Engineer: The target is an HI0074 family nucleotidyltransferase substrate binding protein from unclassified Candidatus Dependentiae, possibly just one domain of it: MERLNQKLASAQKALMRFEEALVKMEAQGEISDYELIRDSVIQRFEFTYEMTWRLLRLFLEKVKLVSLDQLTSPRQIFRVAAQVNILSSADLKIVSDIIEDRNKTTHTYDEEVAEEIAHKLRLYADFMKSIIEQTFLSYYYILRYDSVCAKSAHPEYFFEEKMYRGRIAVNNFW

The starting minibinder is: MSFEELMSRLKALPDDKQKIYESLLSGALKFLVSKFGGDNDDSEGEIEKKEKEVMDYPNGMFDDLEKLVA

Computed backbone of the complex, before any changes:
Amino acid sequence: MERLNQKLASAQKALMRFEEALVKMEAQGEISDYELIRDSVIQRFEFTYEMTWRLLRLFLEKVKLVSLDQLTSPRQIFRVAAQVNILSSADLKIVSDIIEDRNKTTHTYDEEVAEEIAHKLRLYADFMKSIIEQTFLSYYYILRYDSVCAKSAHPEYFFEEKMYRGRIAVNNFW
Amino acid sequence: MSFEELMSRLKALPDDKQKIYESLLSGALKFLVSKFGGDNDDSEGEIEKKEKEVMDYPNGMFDDLEKLVA
């Protein structure tokens, strides 16, 4: 069974590795192996993108109780994530760009394609960071302040006393 | 305070307090990676134990976030 904390951790770990590689690529004036580093960064982008939409899918299904029938593609998953305020409607333009560039990564043997994608990767990392952080904050806010929804998603964390009308989480636990 | 209100207040913080917010959030996510970031050979019971151990983290973090926007 996939668990939300495990998906959050996986997405965050992927992002951290992607950002680490970005730092090296951005310092490339001192690094002779730019093209090898760039190609590694693009691969980390691919993995981080996959972890990000898989995190969103699980969050939307298990926490927001969205039917899997509405979560059938990354584009649909991001669209629904905007409906629950993980990202804004304005951010859907960035989503379209990410999806398009993710699909182009099968062509990064073309140096012009690889370089075009590379110039946008900092923007994409910052965006996916925001999504992971918003998903984390939304989930843990619910765990702290919405005992009924949290019990539905993670019944193993709660005794009846801890879930007493949301006030047990504030009163007895804290 | 609603989630939307809290997020709005955090977004409006001055730069020095935004750095505190980012540090708290970064720390929380690093903690989560340390607990769940390895290969998952754990049994269902061991995973449930880990998740119970991290339950207290949201309370501490949100207490600090609410103080930050007060």

Analyst: All structures and effects on binding here are computed predictions, not measurements.

Engineer: The first mutant puts arginine in place of the binder's Glu22, lysine in place of Gly60 and phenylalanine in place of Met61. Only Met61 had a steady partner, the target's Phe136. What happens?

Analyst: The modelled interaction gets stronger, and this mutant becomes the current lead. The pose shifts, Phe61 lies against the target's Phe136 and Leu137, and Arg22 forms a salt bridge with its Glu133, despite the like charge of Lys129 nearby. Lys60 finds no partner. Wider hydrophobic coverage and the new charge pair could both help, but their shares can't be separated.

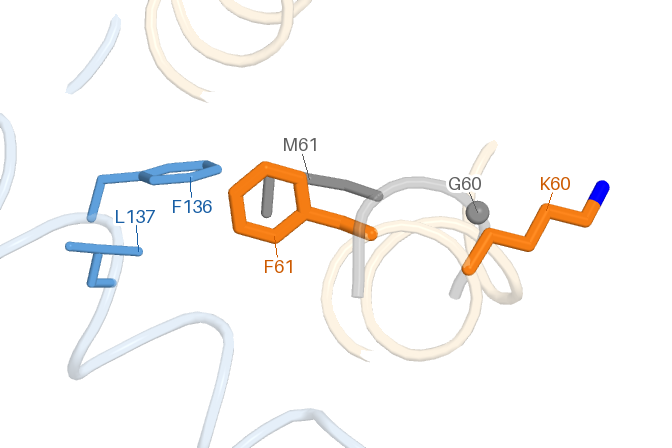
Phenylalanine in place of Met61 and lysine in place of Gly60, with old side chains gray, new ones orange and the target's Phe136 and Leu137 blue. The close-ups each come from a single predicted structure, whose polar contacts are dashed; the text counts only contacts that most of the models share.

Engineer: What about leucine in place of the binder's Phe62, whose ring touches the target's Leu137, Tyr140, Tyr141 and Arg144?

Analyst: Predicted binding is much weaker. Leucine keeps Tyr140 and Arg144 but misses Leu137 and Tyr141, and the pose moves. Being hydrophobic seems insufficient here; the site probably needs the ring's breadth.

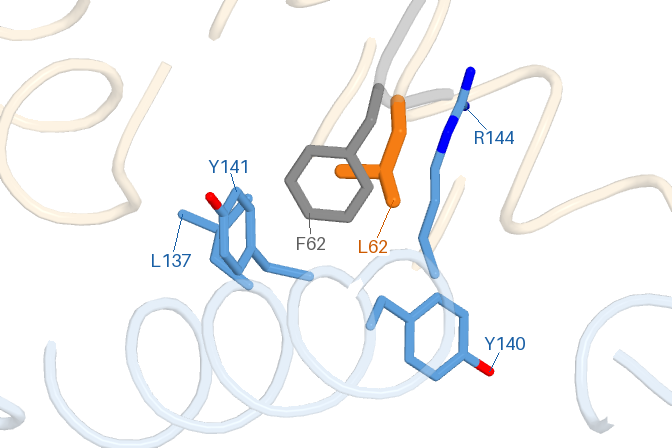
Leucine in place of Phe62, with the target's Leu137, Tyr140, Tyr141 and Arg144.

Engineer: Back on the current lead, take valine in place of Ala28, phenylalanine in place of Leu32 and tyrosine in place of Phe61. Ala28 touches the target's Phe136, Leu32 its Asn5, Leu8 and Ala9, and Phe61 its Phe136 and Leu137.

Analyst: That is expected to be a much weaker binder. Val28 still meets Phe136, and Phe32 extends to Phe136 and Tyr140, but Tyr61 loses Phe136 as the binder repositions. Enlarging all these side chains around the same target ring may crowd it, though no single substitution can be blamed.

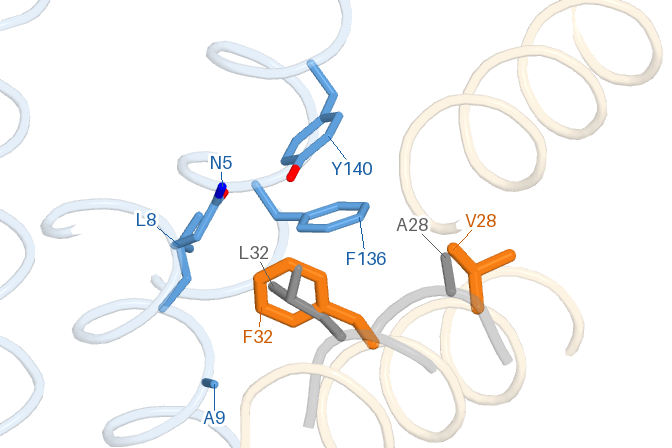
Phenylalanine in place of Leu32 and valine in place of Ala28, with the target's Asn5, Leu8, Ala9, Phe136 and Tyr140.

Engineer: Leu25, on the binder's second helix, rests on the target's Glu133, Phe136 and Leu137. How does glutamine in place of Leu25 do?

Analyst: It is predicted to be very harmful. Gln25 retains only Glu133. A polar amide is probably a poor cover for the hydrophobic surface of Phe136 and Leu137.

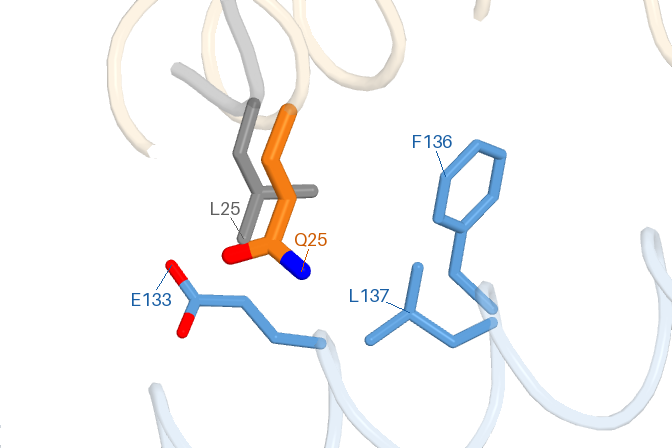
Glutamine in place of Leu25, with the target's Glu133, Phe136 and Leu137.

Engineer: And a turn along that helix, glutamine in place of Leu29, which touches the target's Gln12, Glu133 and Phe136?

Analyst: This one is predicted to be harmless, with no clear gain, so the current lead stays. Gln29 gives up Glu133 and Phe136 but hydrogen bonds to Gln12. Having a polar partner may offset the lost packing.

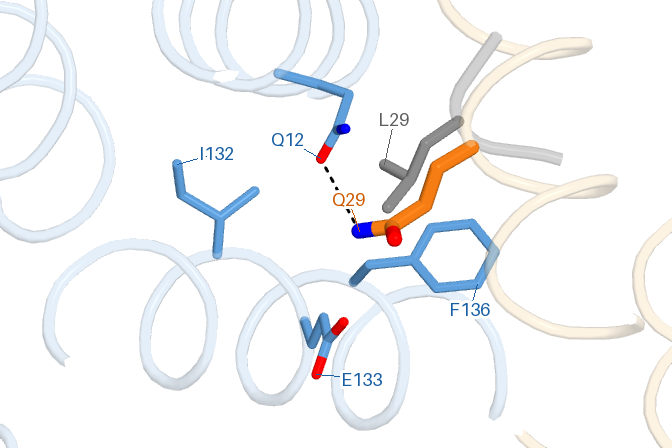
Glutamine in place of Leu29, with the target's Gln12, Ile132, Glu133 and Phe136.

Engineer: On the binder's third helix, Tyr57 leans on the target's Tyr140. What comes of glutamate in place of Tyr57?

Analyst: The modelled interaction gets far weaker, and the binder can no longer be placed reliably. That leaves no new contacts to interpret. Losing the ring could matter, but so could adding a negative charge near an aromatic surface.

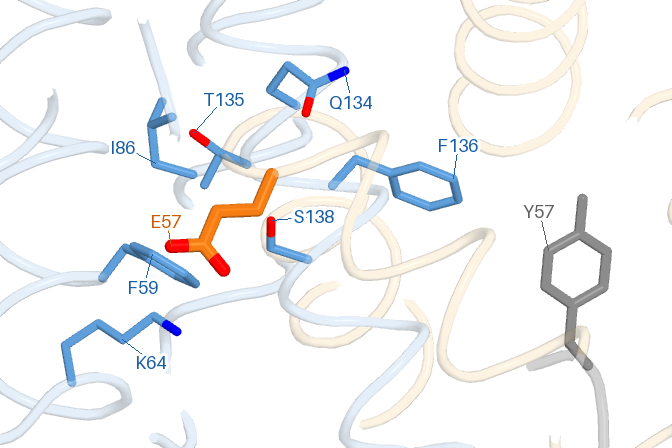
Glutamate in place of Tyr57, laid onto the earlier pose, with target residues including Gln134, Thr135, Phe136 and Ser138.

Engineer: Next come asparagine in place of Glu44, aspartate in place of Asn59 and aspartate in place of Phe62. Glu44 sits near the like charge of the target's Glu2. Asn59 touches its Arg144 and Tyr145, hydrogen bonding to the latter's backbone, and Phe62 spans Leu137, Tyr140, Tyr141 and Arg144.

Analyst: Predicted binding is far weaker, with no dependable arrangement of the chains. Given the leucine result, a small charged group at position 62 is a plausible cause, but the other substitutions may contribute.

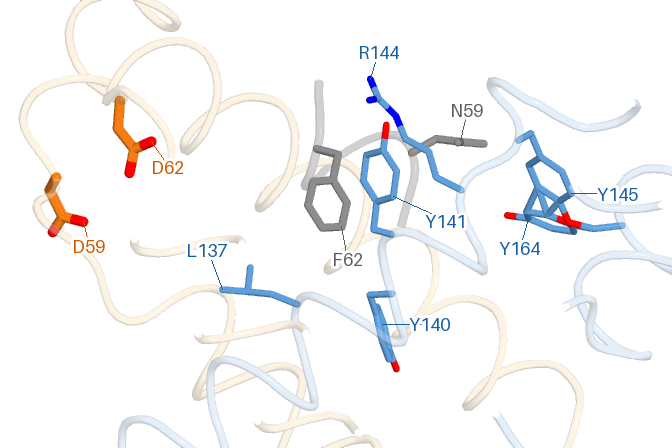
Aspartate in place of both Phe62 and Asn59, laid onto the earlier pose, with the target's Leu137, Tyr140, Tyr141, Arg144 and Tyr145.

Engineer: Suppose we have isoleucine in place of the binder's Pro58, which contacts the target's Tyr140 and Leu143.

Analyst: A much weaker binder is expected, and its position on the target becomes uncertain. Isoleucine branches right beside the backbone and may be too bulky for this spot, although there is no trustworthy structure to confirm that.

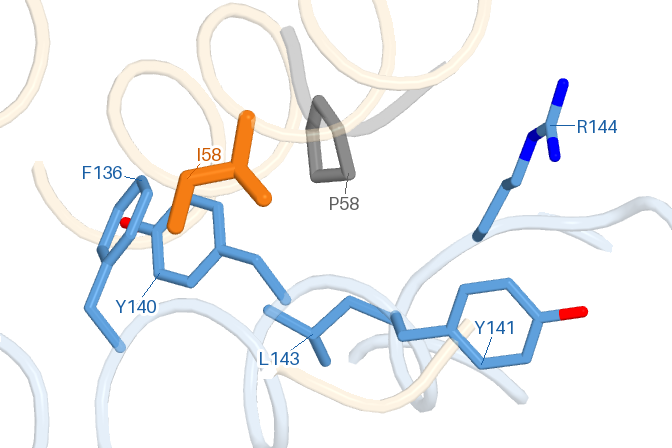
Isoleucine in place of Pro58, laid onto the earlier pose, with the target's Phe136, Tyr140, Tyr141, Leu143 and Arg144.

Engineer: Consider histidine in place of Arg22, alanine in place of Asp56 and alanine in place of Glu66. Arg22 pairs with the target's Glu133 and Glu66 with its Arg144, while Asp56 has no regular contact.

Analyst: Together they are predicted to be very harmful. None of the new side chains engages the target, and in the shifted pose the binder's Tyr57 and Pro58 lose their contacts. Removing both salt bridges may loosen the fit, but the cost of each substitution is unknown.

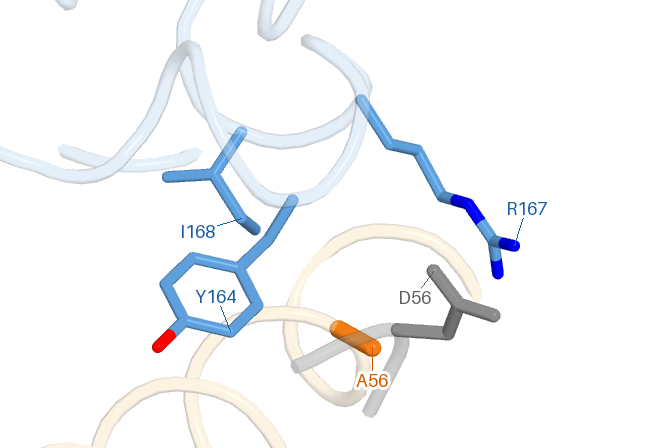
Alanine in place of Asp56, with the target's Tyr164, Arg167 and Ile168.

Engineer: Phe36, at the end of the binder's second helix, touches the target's Asn5. What does isoleucine in place of Phe36 give?

Analyst: The modelled interaction gets weaker. Ile36 meets Gln6 and Ala9 instead, the pose changes, and the hydrogen bond from the binder's Gly37 backbone to the target's Lys13 disappears. The flat ring may seat this end of the helix better.

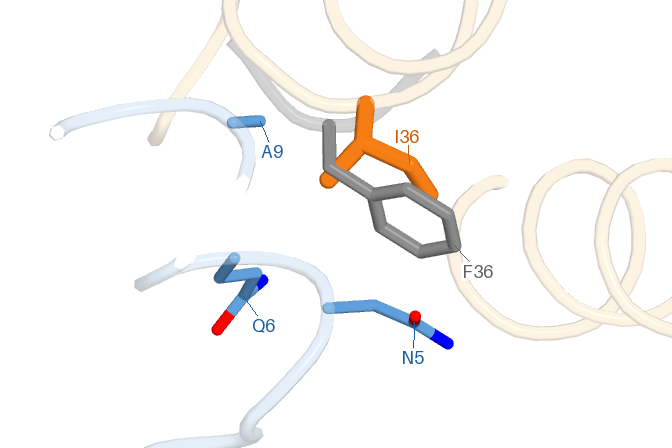
Isoleucine in place of Phe36, with the target's Asn5, Gln6 and Ala9.

Engineer: Now take tryptophan in place of Phe3, phenylalanine in place of Leu29 and valine in place of Asn59. Phe3 lies on the target's Leu137, Ser138 and Tyr141, Leu29 on Gln12, Glu133 and Phe136, and Asn59 on Arg144 and Tyr145.

Analyst: Predicted binding is much weaker, and no convincing complex emerges. The larger rings may not fit, and valine lacks asparagine's hydrogen-bonding side chain. Any of these could be responsible.

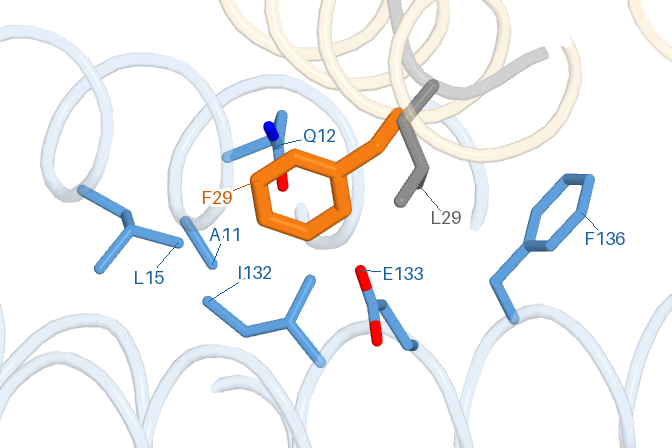
Phenylalanine in place of Leu29, laid onto the earlier pose, with target residues including Gln12, Leu15, Ile132, Glu133 and Phe136.

Engineer: What about asparagine in place of Pro58, the binder residue against the target's Tyr140 and Leu143?

Analyst: It is expected to be a stronger binder and becomes the current lead. Asn58 touches Phe136 and Tyr140, while the binder's Leu6 gains Tyr141, Leu32 gains Phe136 and Val54 gains Tyr140. Since isoleucine fares so badly, simply removing proline is unlikely to be the explanation; a compact, flat amide may fit better beside these rings. Tyr57 also lets go of Tyr140, so that contact appears dispensable.

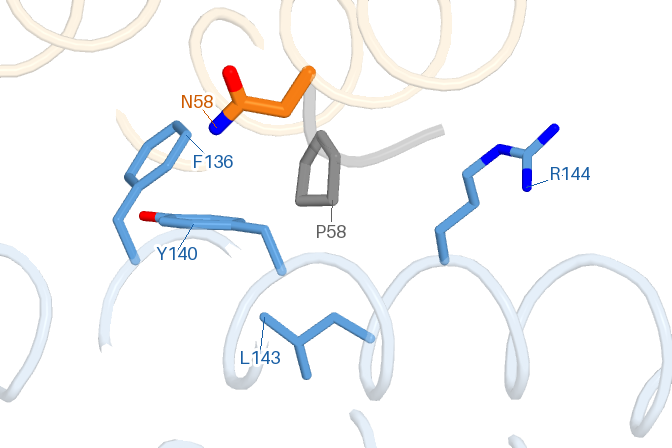
Asparagine in place of Pro58, with the target's Phe136, Tyr140, Leu143 and Arg144.

Engineer: On that design, add aspartate in place of Gly27, methionine in place of Leu29 and lysine in place of Glu48. Of these, only Leu29 has steady contacts, now the target's Gln12 and Phe136.

Analyst: The modelled interaction gets stronger, so all three carry forward into the current lead. Met29 keeps the same partners, Lys48 reaches the target's Trp174, and Asp27 makes no lasting contact. Lysine against an aromatic ring is often favorable, and flexible methionine may settle well, but neither is tested alone.

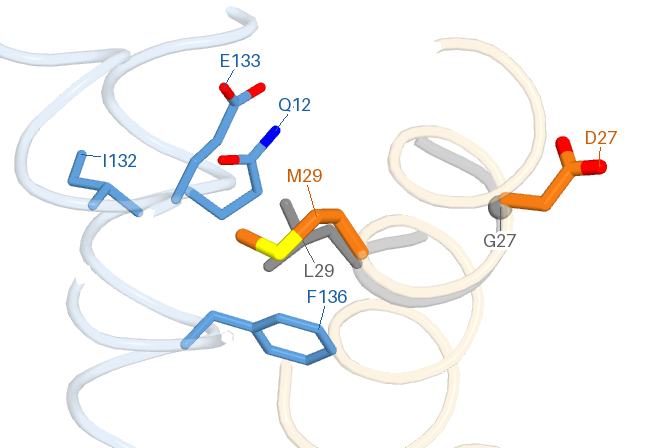
Methionine in place of Leu29 and aspartate in place of Gly27, with the target's Gln12, Ile132, Glu133 and Phe136.

Engineer: Met7, on the binder's first helix, touches the target's Leu137. How about isoleucine in place of Met7?

Analyst: Predicted binding is about the same, and the substitution isn't kept. Ile7 only grazes Gln134 and Leu137, which suggests that close packing here matters little.

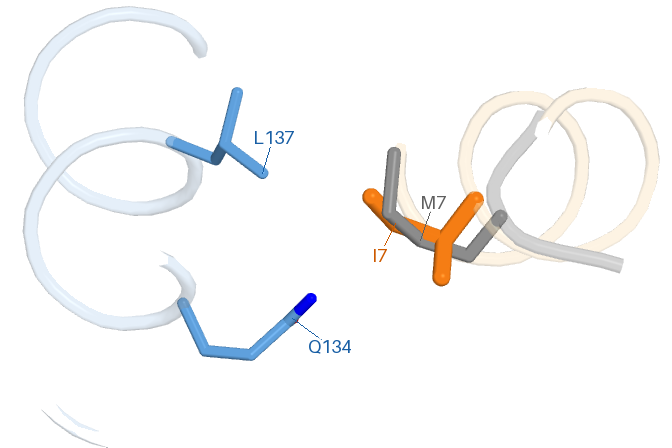
Isoleucine in place of Met7, with the target's Gln134 and Leu137.

Engineer: And glycine in place of the binder's Ala28, whose methyl group meets the target's Phe136?

Analyst: The modelled interaction is essentially unchanged, so alanine stays. Gly28 just brushes Phe136, while the binder's Leu32 picks up Tyr140. The methyl probably contributes little, or that neighbor compensates.

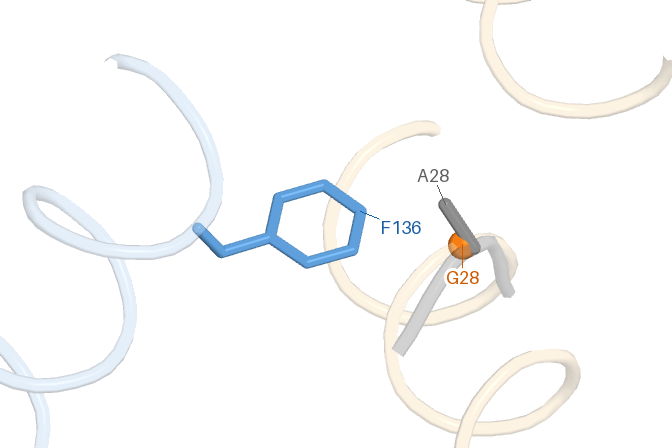
Glycine in place of Ala28, with the target's Phe136.

Engineer: Take methionine in place of Leu25, glutamate in place of Asp63 and glycine in place of Glu66. Leu25 covers the target's Glu133, Phe136 and Leu137, and both acidic residues form salt bridges with its Arg144.

Analyst: The set is predicted to be harmless but no improvement, and isn't kept. Met25 preserves leucine's contacts, as glutamine could not. Glu63 hardly reaches Arg144 and Gly66 has no partner, so those salt bridges look expendable, though the binder's Arg22 regains its pairing with the target's Glu133 and may compensate.

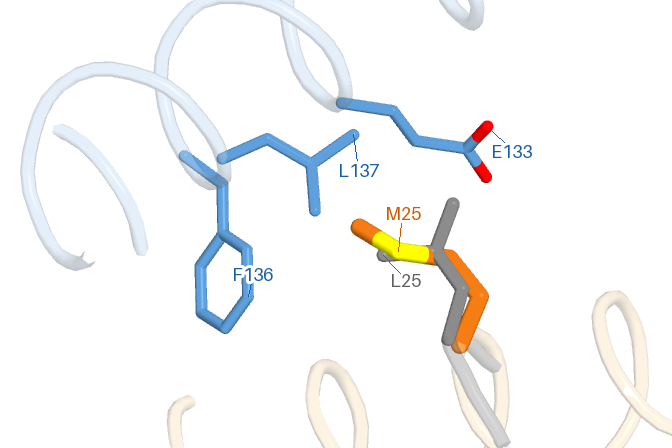
Methionine in place of Leu25, with the target's Glu133, Phe136 and Leu137.

Engineer: Which design is best overall?

Analyst: The current lead, carrying Arg22, Asp27, Met29, Lys48, Asn58, Lys60 and Phe61. It has a confidently modelled interface and is expected to be a much stronger binder than the start: MSFEELMSRLKALPDDKQKIYRSLLSDAMKFLVSKFGGDNDDSEGEIKKKEKEVMDYNNKFFDDLEKLVA

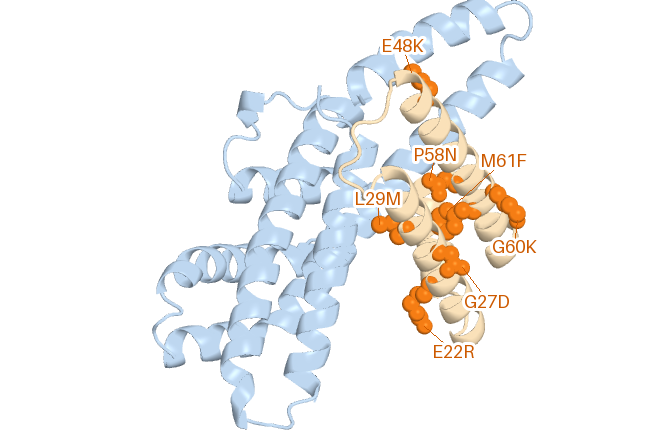
The final complex, with the target pale blue, the binder pale orange and side chains that differ from the start as orange spheres.

Engineer: So what does this target want from a binder?

Analyst: The predictions favor close coverage of the target's helical face at Phe136, Leu137, Tyr140 and Tyr141. On the binder, that means phenylalanine at 62, a hydrophobic leucine or methionine at 25 and compact asparagine at 58, with phenylalanine at 36 against the target's Asn5 and Gln6. Phe61, Arg22, Met29 and Lys48 belong to favorable combinations, without individual proof. Binder positions 7, 28 and 29 allow some variation, and the salt bridges to the target's Arg144 seem secondary.

The predictions argue against leucine at binder position 62, glutamine at 25, glutamate at 57, isoleucine at 36 or 58, and enlarging several interface side chains at once.